# Editing a minibinder against a CoA transferase

The target was a CoA transferase from Actinomycetes, possibly a single domain: MSDKRMTEKEAVGRLRSGMTIGIGGWGSRRKPMSLVREILRSDLDDLTVVSYGGPDVGLLCAAGKVRKVVFGFVSLDSIPLDPHFRAARQGGRVEVAEYDEGMLQWGLYAAGIRLPYLPTRAGLGSDVMRVNPELRTVTDPYGDETLVAMPAIPLDAALVHMNRADMHGNAQYLGPDLYFDDLFCMAAEQVYVSCERIVPTAELTADAHPSTIRIPRLLVSGVVAAPGGAHFTSCVPDYDRDEAFQREYVTAAKDPEKWQAFVDRYLAVPEAEYQRAVGGAREEASA

We began with this 85-residue binder: GVDEVEVIVRVEDRDGKTASQDVRIFFYDDVVSILFEDDEDDDIDDLDLSRRARRDILLGLFFFPRGGADLRFQSDDDNTLVVVR

Predicted structure:
Amino acid sequence: MSDKRMTEKEAVGRLRSGMTIGIGGWGSRRKPMSLVREILRSDLDDLTVVSYGGPDVGLLCAAGKVRKVVFGFVSLDSIPLDPHFRAARQGGRVEVAEYDEGMLQWGLYAAGIRLPYLPTRAGLGSDVMRVNPELRTVTDPYGDETLVAMPAIPLDAALVHMNRADMHGNAQYLGPDLYFDDLFCMAAEQVYVSCERIVPTAELTADAHPSTIRIPRLLVSGVVAAPGGAHFTSCVPDYDRDEAFQREYVTAAKDPEKWQAFVDRYLAVPEAEYQRAVGGAREEASA
Amino acid sequence: GVDEVEVIVRVEDRDGKTASQDVRIFFYDDVVSILFEDDEDDDIDDLDLSRRARRDILLGLFFFPRGGADLRFQSDDDNTLVVVR
């Protein structure tokens, strides 16, 4: 009955400048890059991006879409730090809030279960408390232990990429790790799931372990069929990270003329043109 | 192995419209997976549920007791929710 299918343009059309957007995935792994590329082509700006980041954060920073980045890291996996994020941070073009990965997890979890904060020992006695002056502590009411009160991080929208979904919004990953995509979805007011394939609901349990069905359709606002949509990040087992493209991206990021050429060739074009341009270089996962 | 419970989630929205949604819940180690079945005639997505109500429903299912006891709770936005296994 419910049909939540839409295009990248329709999904991004539901977003507004100034929103706090959570982006699932992990570094250069299973990022909803077709949705990110659509944001680059939009007139959205002033975004707060919450991410275990990779090229999603880097591209958004390079395009001037971001006011603030809330992150655990911004890594291209084989390359420790995204060059566009580095430049934006060093140039003072974005505000940053860096948390331990477990603290960021706790902020998303608190939002998803409708608590204003969750107590944690993570971060006590570390630089994270000094560099995040809004963090507070609480005294355990059942003892006298001091704990960090990690504030909830509610999201206006979450963007995640999965291997498969049905048209109603049930979604599953087929690779080795969910990351925190479920927590991003629970923390968000709207959820947009891109996927490699849209399949009938019955197929989700027919040839895959049921534990892979981690995004229940009740949470989902839109489903986008996006084959290659995680490129140039991995979407195992469908495909590995495109290493050659990632090297081209990093090289172009360091040279303004090459960056403009990269934008003109890959980012200023519709998603179908992007996929055609990279399709000859995109390789199947060799698992 | 994977344990599975099939439940019916009964919900009434603010306009008095109701749905009885078939849901399958899978338990594997520490993982809970929730699959809302494809139900053309009695679909929870046809209700006018707030985001708060949707999250409250999911939280109730996430903590659903494996022993088959009925789960009942009420969301502030929807006034009444009854889950029947």

Let's look at the site. The binder's third strand ran along target residues Pro210 to Arg217, an acidic loop faced the target's Lys4 and Arg217, and a helix covered its Met186, Leu218 and Leu219. Throughout, Met1, Ser2, Lys4 and residues numbered above 100 are the target's; all others are the binder's.

No experiment backs these structures or binding outcomes; all are predictions. Each mutant was compared with the parent sequence, meaning the best design so far.

## Ser33Phe and Glu40Trp

Ser33Phe with Glu40Trp versus the parent sequence: a large predicted advantage to the parent. Ser33 had hydrogen-bonded to the target backbone at Pro210, Ser211 and Ile213. Phenylalanine lost those bonds, and nearby Val31 lost its contacts, suggesting crowding. Position 40 still touched Met1.

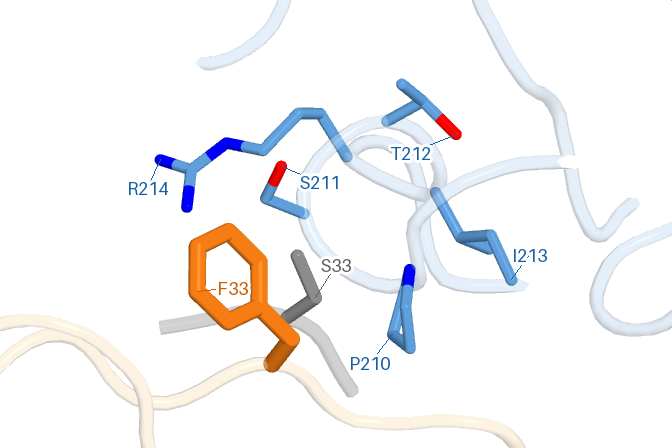
Ser33Phe beside target residues Pro210 to Arg214, with the old side chain gray, the new one orange and the target blue. Each close-up shows one of several predicted models, with close polar atoms joined by dashes; the discussion ignores those that don't recur across predictions.

## Val32Ile, Glu40Asp, Arg51Lys and Arg52His

With these edits, predicted binding went down. Lys51 kept only part of arginine's backbone bonding, losing Cys185, and the shorter Asp40 left Met1. His52 eased a like-charge pairing with Arg114 without rescuing the mutant, while position 32 remained peripheral.

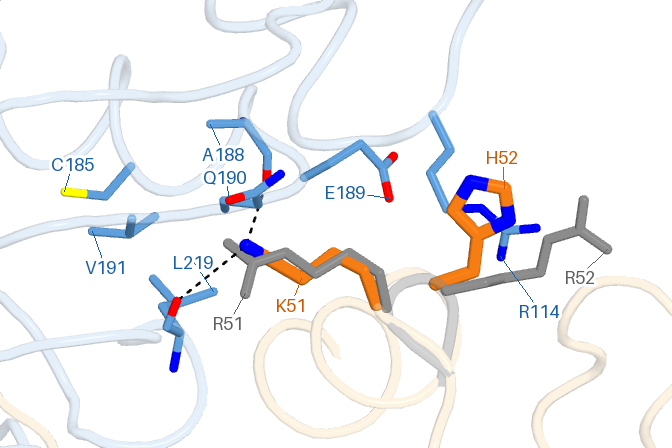
Arg51Lys and Arg52His near target Arg114, Cys185 and Glu189.

## Glu37Leu, Asp39Asn, Asp45Glu and Leu58Val

Computationally, this mutant bound better than the parent sequence. The longer Glu45 kept the salt bridges to Lys4 and Arg217 while trading Ser2 for Leu218, and Val58 added Met186 to its hydrophobic neighbors. Leu37 preserved a backbone bond to Arg217; Asn39 made no lasting contact. No edit could be credited alone, and all four entered the new parent sequence.

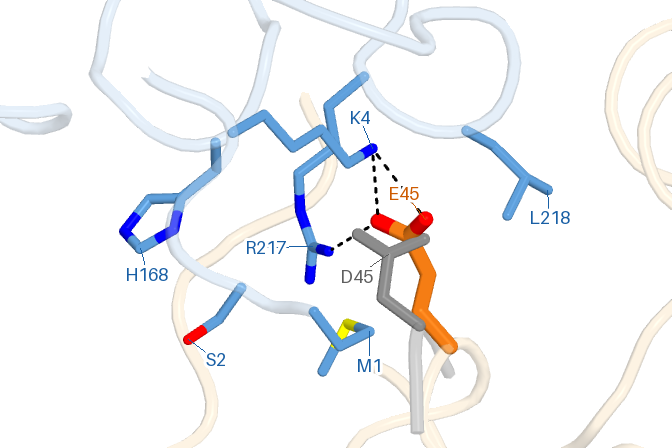
Asp45Glu among target Ser2, Lys4, Arg217 and Leu218.

## Gln21Lys, Arg24Ser, Phe36Asp and Phe63Met

Set against this mutant, the parent sequence held a large predicted advantage. The mutant could not be placed reliably, so we have only the old contacts. Phe36 had rested against Pro216, Arg217 and Leu218, a surface that probably suited a ring better than a small acid. Hydrogen bonds from Gln21 to Arg217 and Arg24 to Thr205 were also at stake.

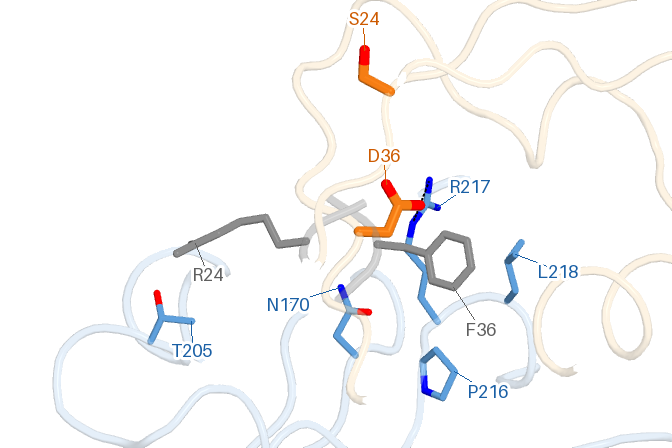
Phe36Asp and Arg24Ser with target Thr205, Pro216, Arg217 and Leu218.

## Val2Thr and Glu45Gln

With Val2Thr and Glu45Gln, expected binding fell sharply. Glutamine has glutamate's shape without its charge, and the salt bridges to Lys4 and Arg217 vanished. That seemed the likelier cause, although Thr2 also exchanged contact with Pro210 for a hydrogen bond to His209.

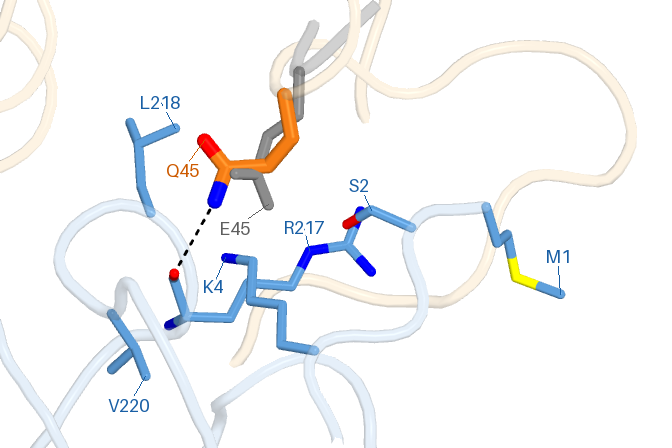
Glu45Gln facing target Lys4, Arg217 and Leu218.

## Asp43Ile, Arg51Val, Arg54Met and Ile57Leu

In the model, the binder carrying these edits bound far worse than the parent sequence. No trustworthy arrangement emerged to explain why. The nonpolar replacements could supply neither Asp43's salt bridge to Arg217 nor the arginines' hydrogen bonds to target backbone, which may have mattered.

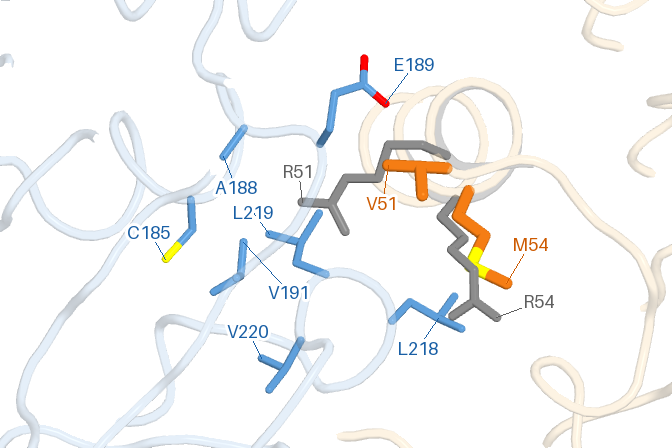
Arg51Val and Arg54Met near target Glu189, Leu218 and Leu219.

## Leu35Ile and Asp56Asn

Leu35Ile with Asp56Asn versus the parent sequence: predicted advantage to the parent. Isoleucine, which branches closer to the backbone, retained Ile213 but lost Asn170 and Thr201. Neutral Asn56 gave up the salt bridge to Arg114. Either loss could have been responsible.

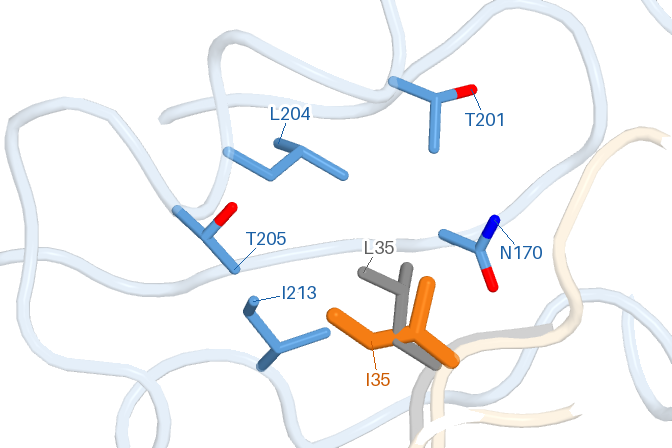
Leu35Ile beside target Asn170, Thr201 and Ile213.

## Val2Tyr, Arg52Trp, Arg54Tyr and Val58Tyr

With these aromatic edits, computed binding went down. Tyr54 lost the hydrogen bond to Leu218's backbone, and Tyr58 lost Leu218 altogether, perhaps through excess bulk. Tyr2 kept valine's partners, and Trp52 gained a backbone bond to Arg114, apparently too little compensation.

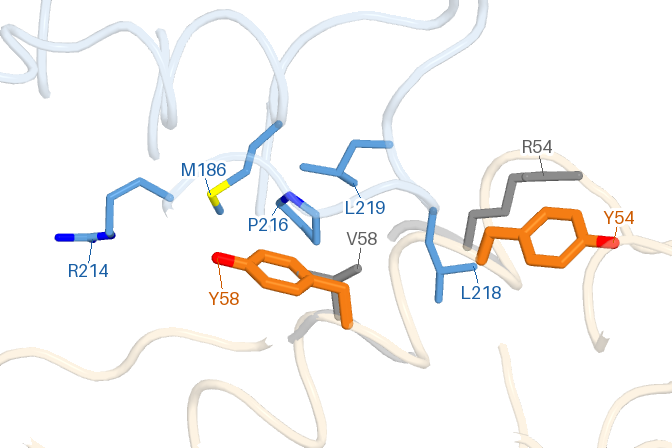
Val58Tyr and Arg54Tyr against target Met186, Pro216, Leu218 and Leu219.

## Phe36Thr, Leu37Glu, Arg55His and Ile57Leu

Computationally, this mutant bound much less favorably than the parent sequence. Thr36 no longer covered Pro216 or Leu218 and lost its backbone bond to Arg217. His55 surrendered the salt bridge to Glu189. Positions 37 and 57 kept their contacts, making them less likely causes.

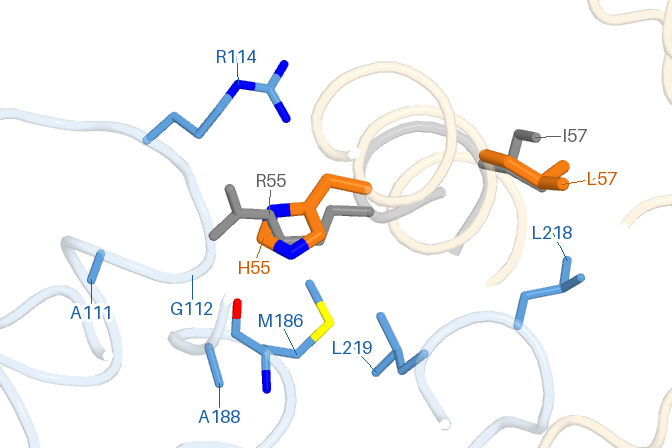
Arg55His and Ile57Leu near target Met186, Ala188 and Leu218.

## Leu35Phe, Asp43Tyr, Leu49Gln and Ile57Thr

Between this mutant and the parent sequence, the prediction strongly favored the parent. The mutant's placement was too uncertain to interpret. Leu35 had nestled among Asn170, Thr201 and Ile213, Asp43 had paired with Arg217, and Ile57 had touched Leu218, so fit, charge or hydrophobic contact could have suffered.

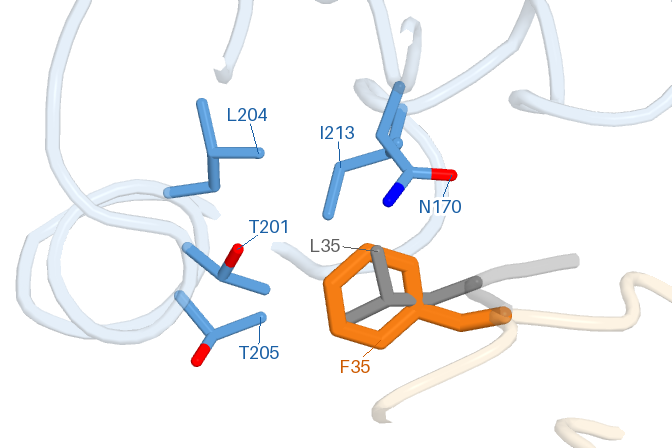
Leu35Phe among target Asn170, Thr201 and Ile213.

## Tyr28Asp, Ser33Thr, Glu45Asp and Arg51Gln

With these edits, predicted binding stayed about level, and the parent sequence was retained. Asp45 preserved the salt bridges, Asp28 hydrogen-bonded to His209, and Gln51 still bonded to Leu219's backbone. Thr33 lost serine's hydrogen bonds but stayed against the same residues, suggesting that small size mattered more than those bonds.

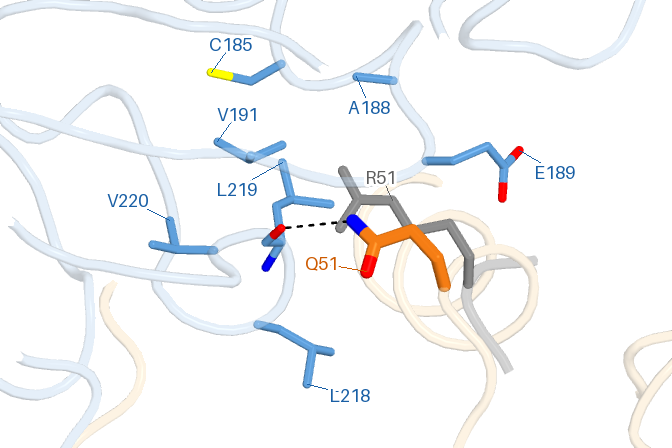
Arg51Gln near target Ala188, Glu189 and Leu219.

## Gln21Ser and Arg51Asn

In the model, the binder carrying Gln21Ser and Arg51Asn bound comparably to the parent sequence, which it did not replace. Ser21 lost the hydrogen bond to Arg217, and Asn51 exchanged arginine's contacts for a bond to Glu189's backbone. Arginine's network therefore looked dispensable.

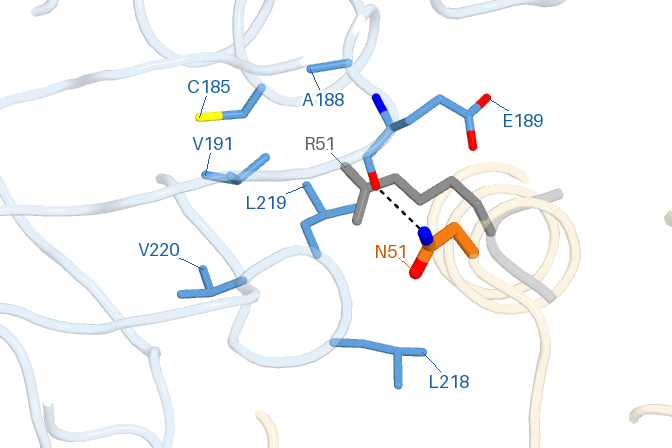
Arg51Asn beside target Cys185, Glu189 and Leu219.

## Val31Thr, Arg54Tyr, Arg55Lys and Leu59Ile

This mutant versus the parent sequence: computed advantage to the parent. Thr31 only grazed Ser211 and Arg214, Tyr54 lost the bond to Leu218's backbone, and Ile59 lost Ile113. Lys55, though still positive, missed the salt bridge to Glu189. The cost may have been shared.

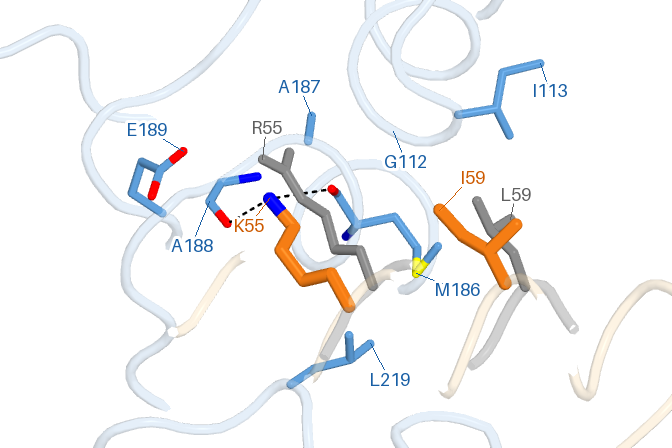
Arg55Lys and Leu59Ile near target Ile113, Met186 and Glu189.

## Ser33Leu and Arg54Gln

With Ser33Leu and Arg54Gln, expected binding dropped steeply. Like phenylalanine earlier, Leu33 lost the bonds to target backbone and met Ser211 and Arg214 instead, again suggesting too little room. Gln54 also lost its bond to Leu218, so position 33 could not take all the blame.

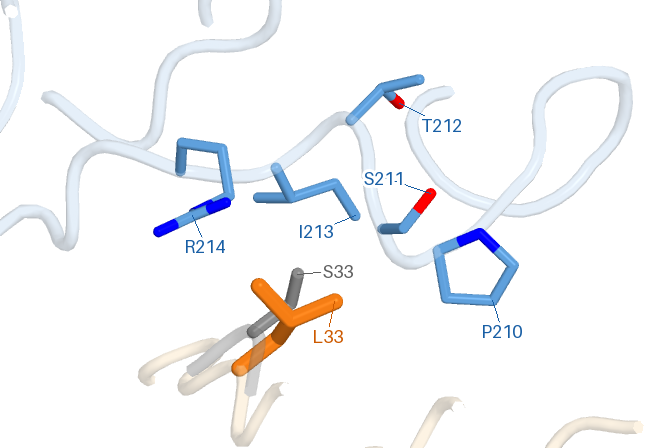
Ser33Leu along target residues Pro210 to Arg214.

## Leu37Phe and Asp38Asn

Computationally, the binder carrying Leu37Phe and Asp38Asn bound less well than the parent sequence. Phe37 kept the backbone bond to Arg217. Asn38 still touched His168 but no longer hydrogen-bonded to it, perhaps because an amide is a weaker acceptor than a carboxylate.

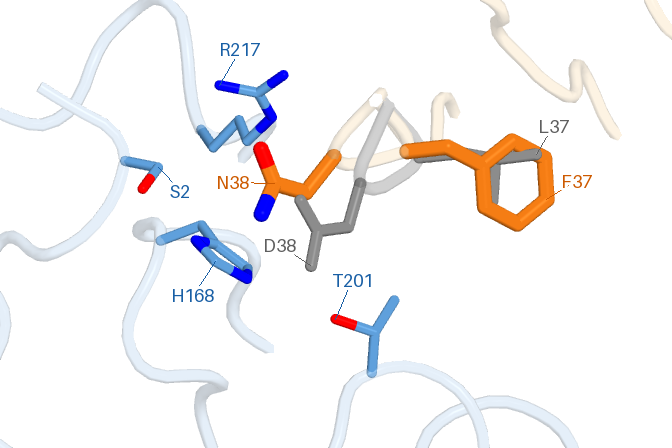
Asp38Asn and Leu37Phe beside target His168 and Arg217.

## Gln21Ser and Arg51Met

Gln21Ser with Arg51Met versus the parent sequence: predicted advantage to the mutant, which became the new parent. Methionine gave up arginine's hydrogen bonds but lay against Glu189 and Leu219. The earlier Asn51 mutant also carried Ser21 and only tied, so the difference between them came from position 51. A flexible, nonpolar chain probably suited Leu219 better.

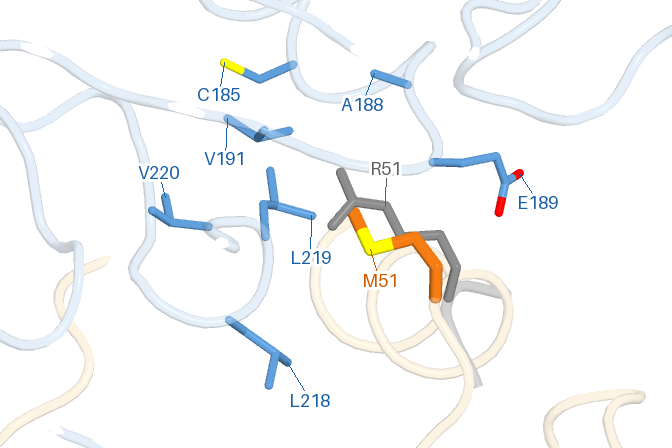
Arg51Met against target Glu189 and Leu219.

## Phe26Trp, Phe36Tyr, Glu40Leu and Glu45Asn

With these edits, predicted binding fell far below that of the new parent sequence. Asn45 lost the salt bridges to Lys4 and Arg217, echoing Gln45 and again implicating charge. Tyr36 kept its ring contacts but lost the backbone bond to Arg217. Trp26 retained its partners, and Leu40 found no stable one.

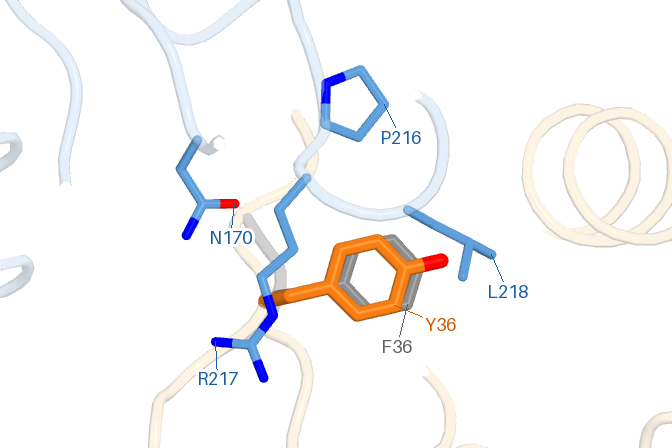
Phe36Tyr with target Asn170, Pro216, Arg217 and Leu218.

## The edits carried forward

The best design combined Gln21Ser, Glu37Leu, Asp39Asn, Asp45Glu, Arg51Met and Leu58Val. It was predicted to bind better than the starting binder, with a confidently modelled interface.

Its sequence was: GVDEVEVIVRVEDRDGKTASSDVRIFFYDDVVSILFLDNEDDDIEDLDLSMRARRDIVLGLFFFPRGGADLRFQSDDDNTLVVVR

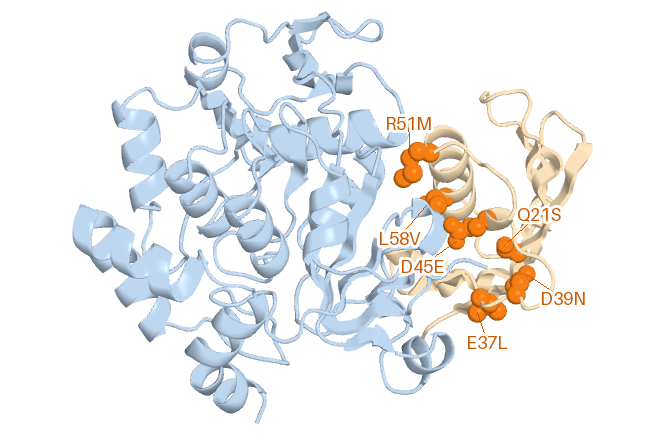
The final complex, with the target pale blue, the binder pale orange and side chains changed from the start as orange spheres.

So what does this target want? Because edits came in groups, most lessons are inferences. Along the binder's strand, the predictions favored a small residue at 33, leucine at 35 against Ile213, and phenylalanine at 36 over Pro216 to Leu218. In the loop, they favored an acid at 45 for Lys4 and Arg217 and, less certainly, aspartates at 38 and 43. On the helix, they favored methionine at 51, aliphatic side chains at 57 to 59, Arg54 bonded to Leu218's backbone, and salt bridges from Arg55 to Glu189 and Asp56 to Arg114.

The predictions argued against bulk at 33, a small polar residue at 36 and a neutral amide at 45: every mutant carrying one of these was expected to bind far worse.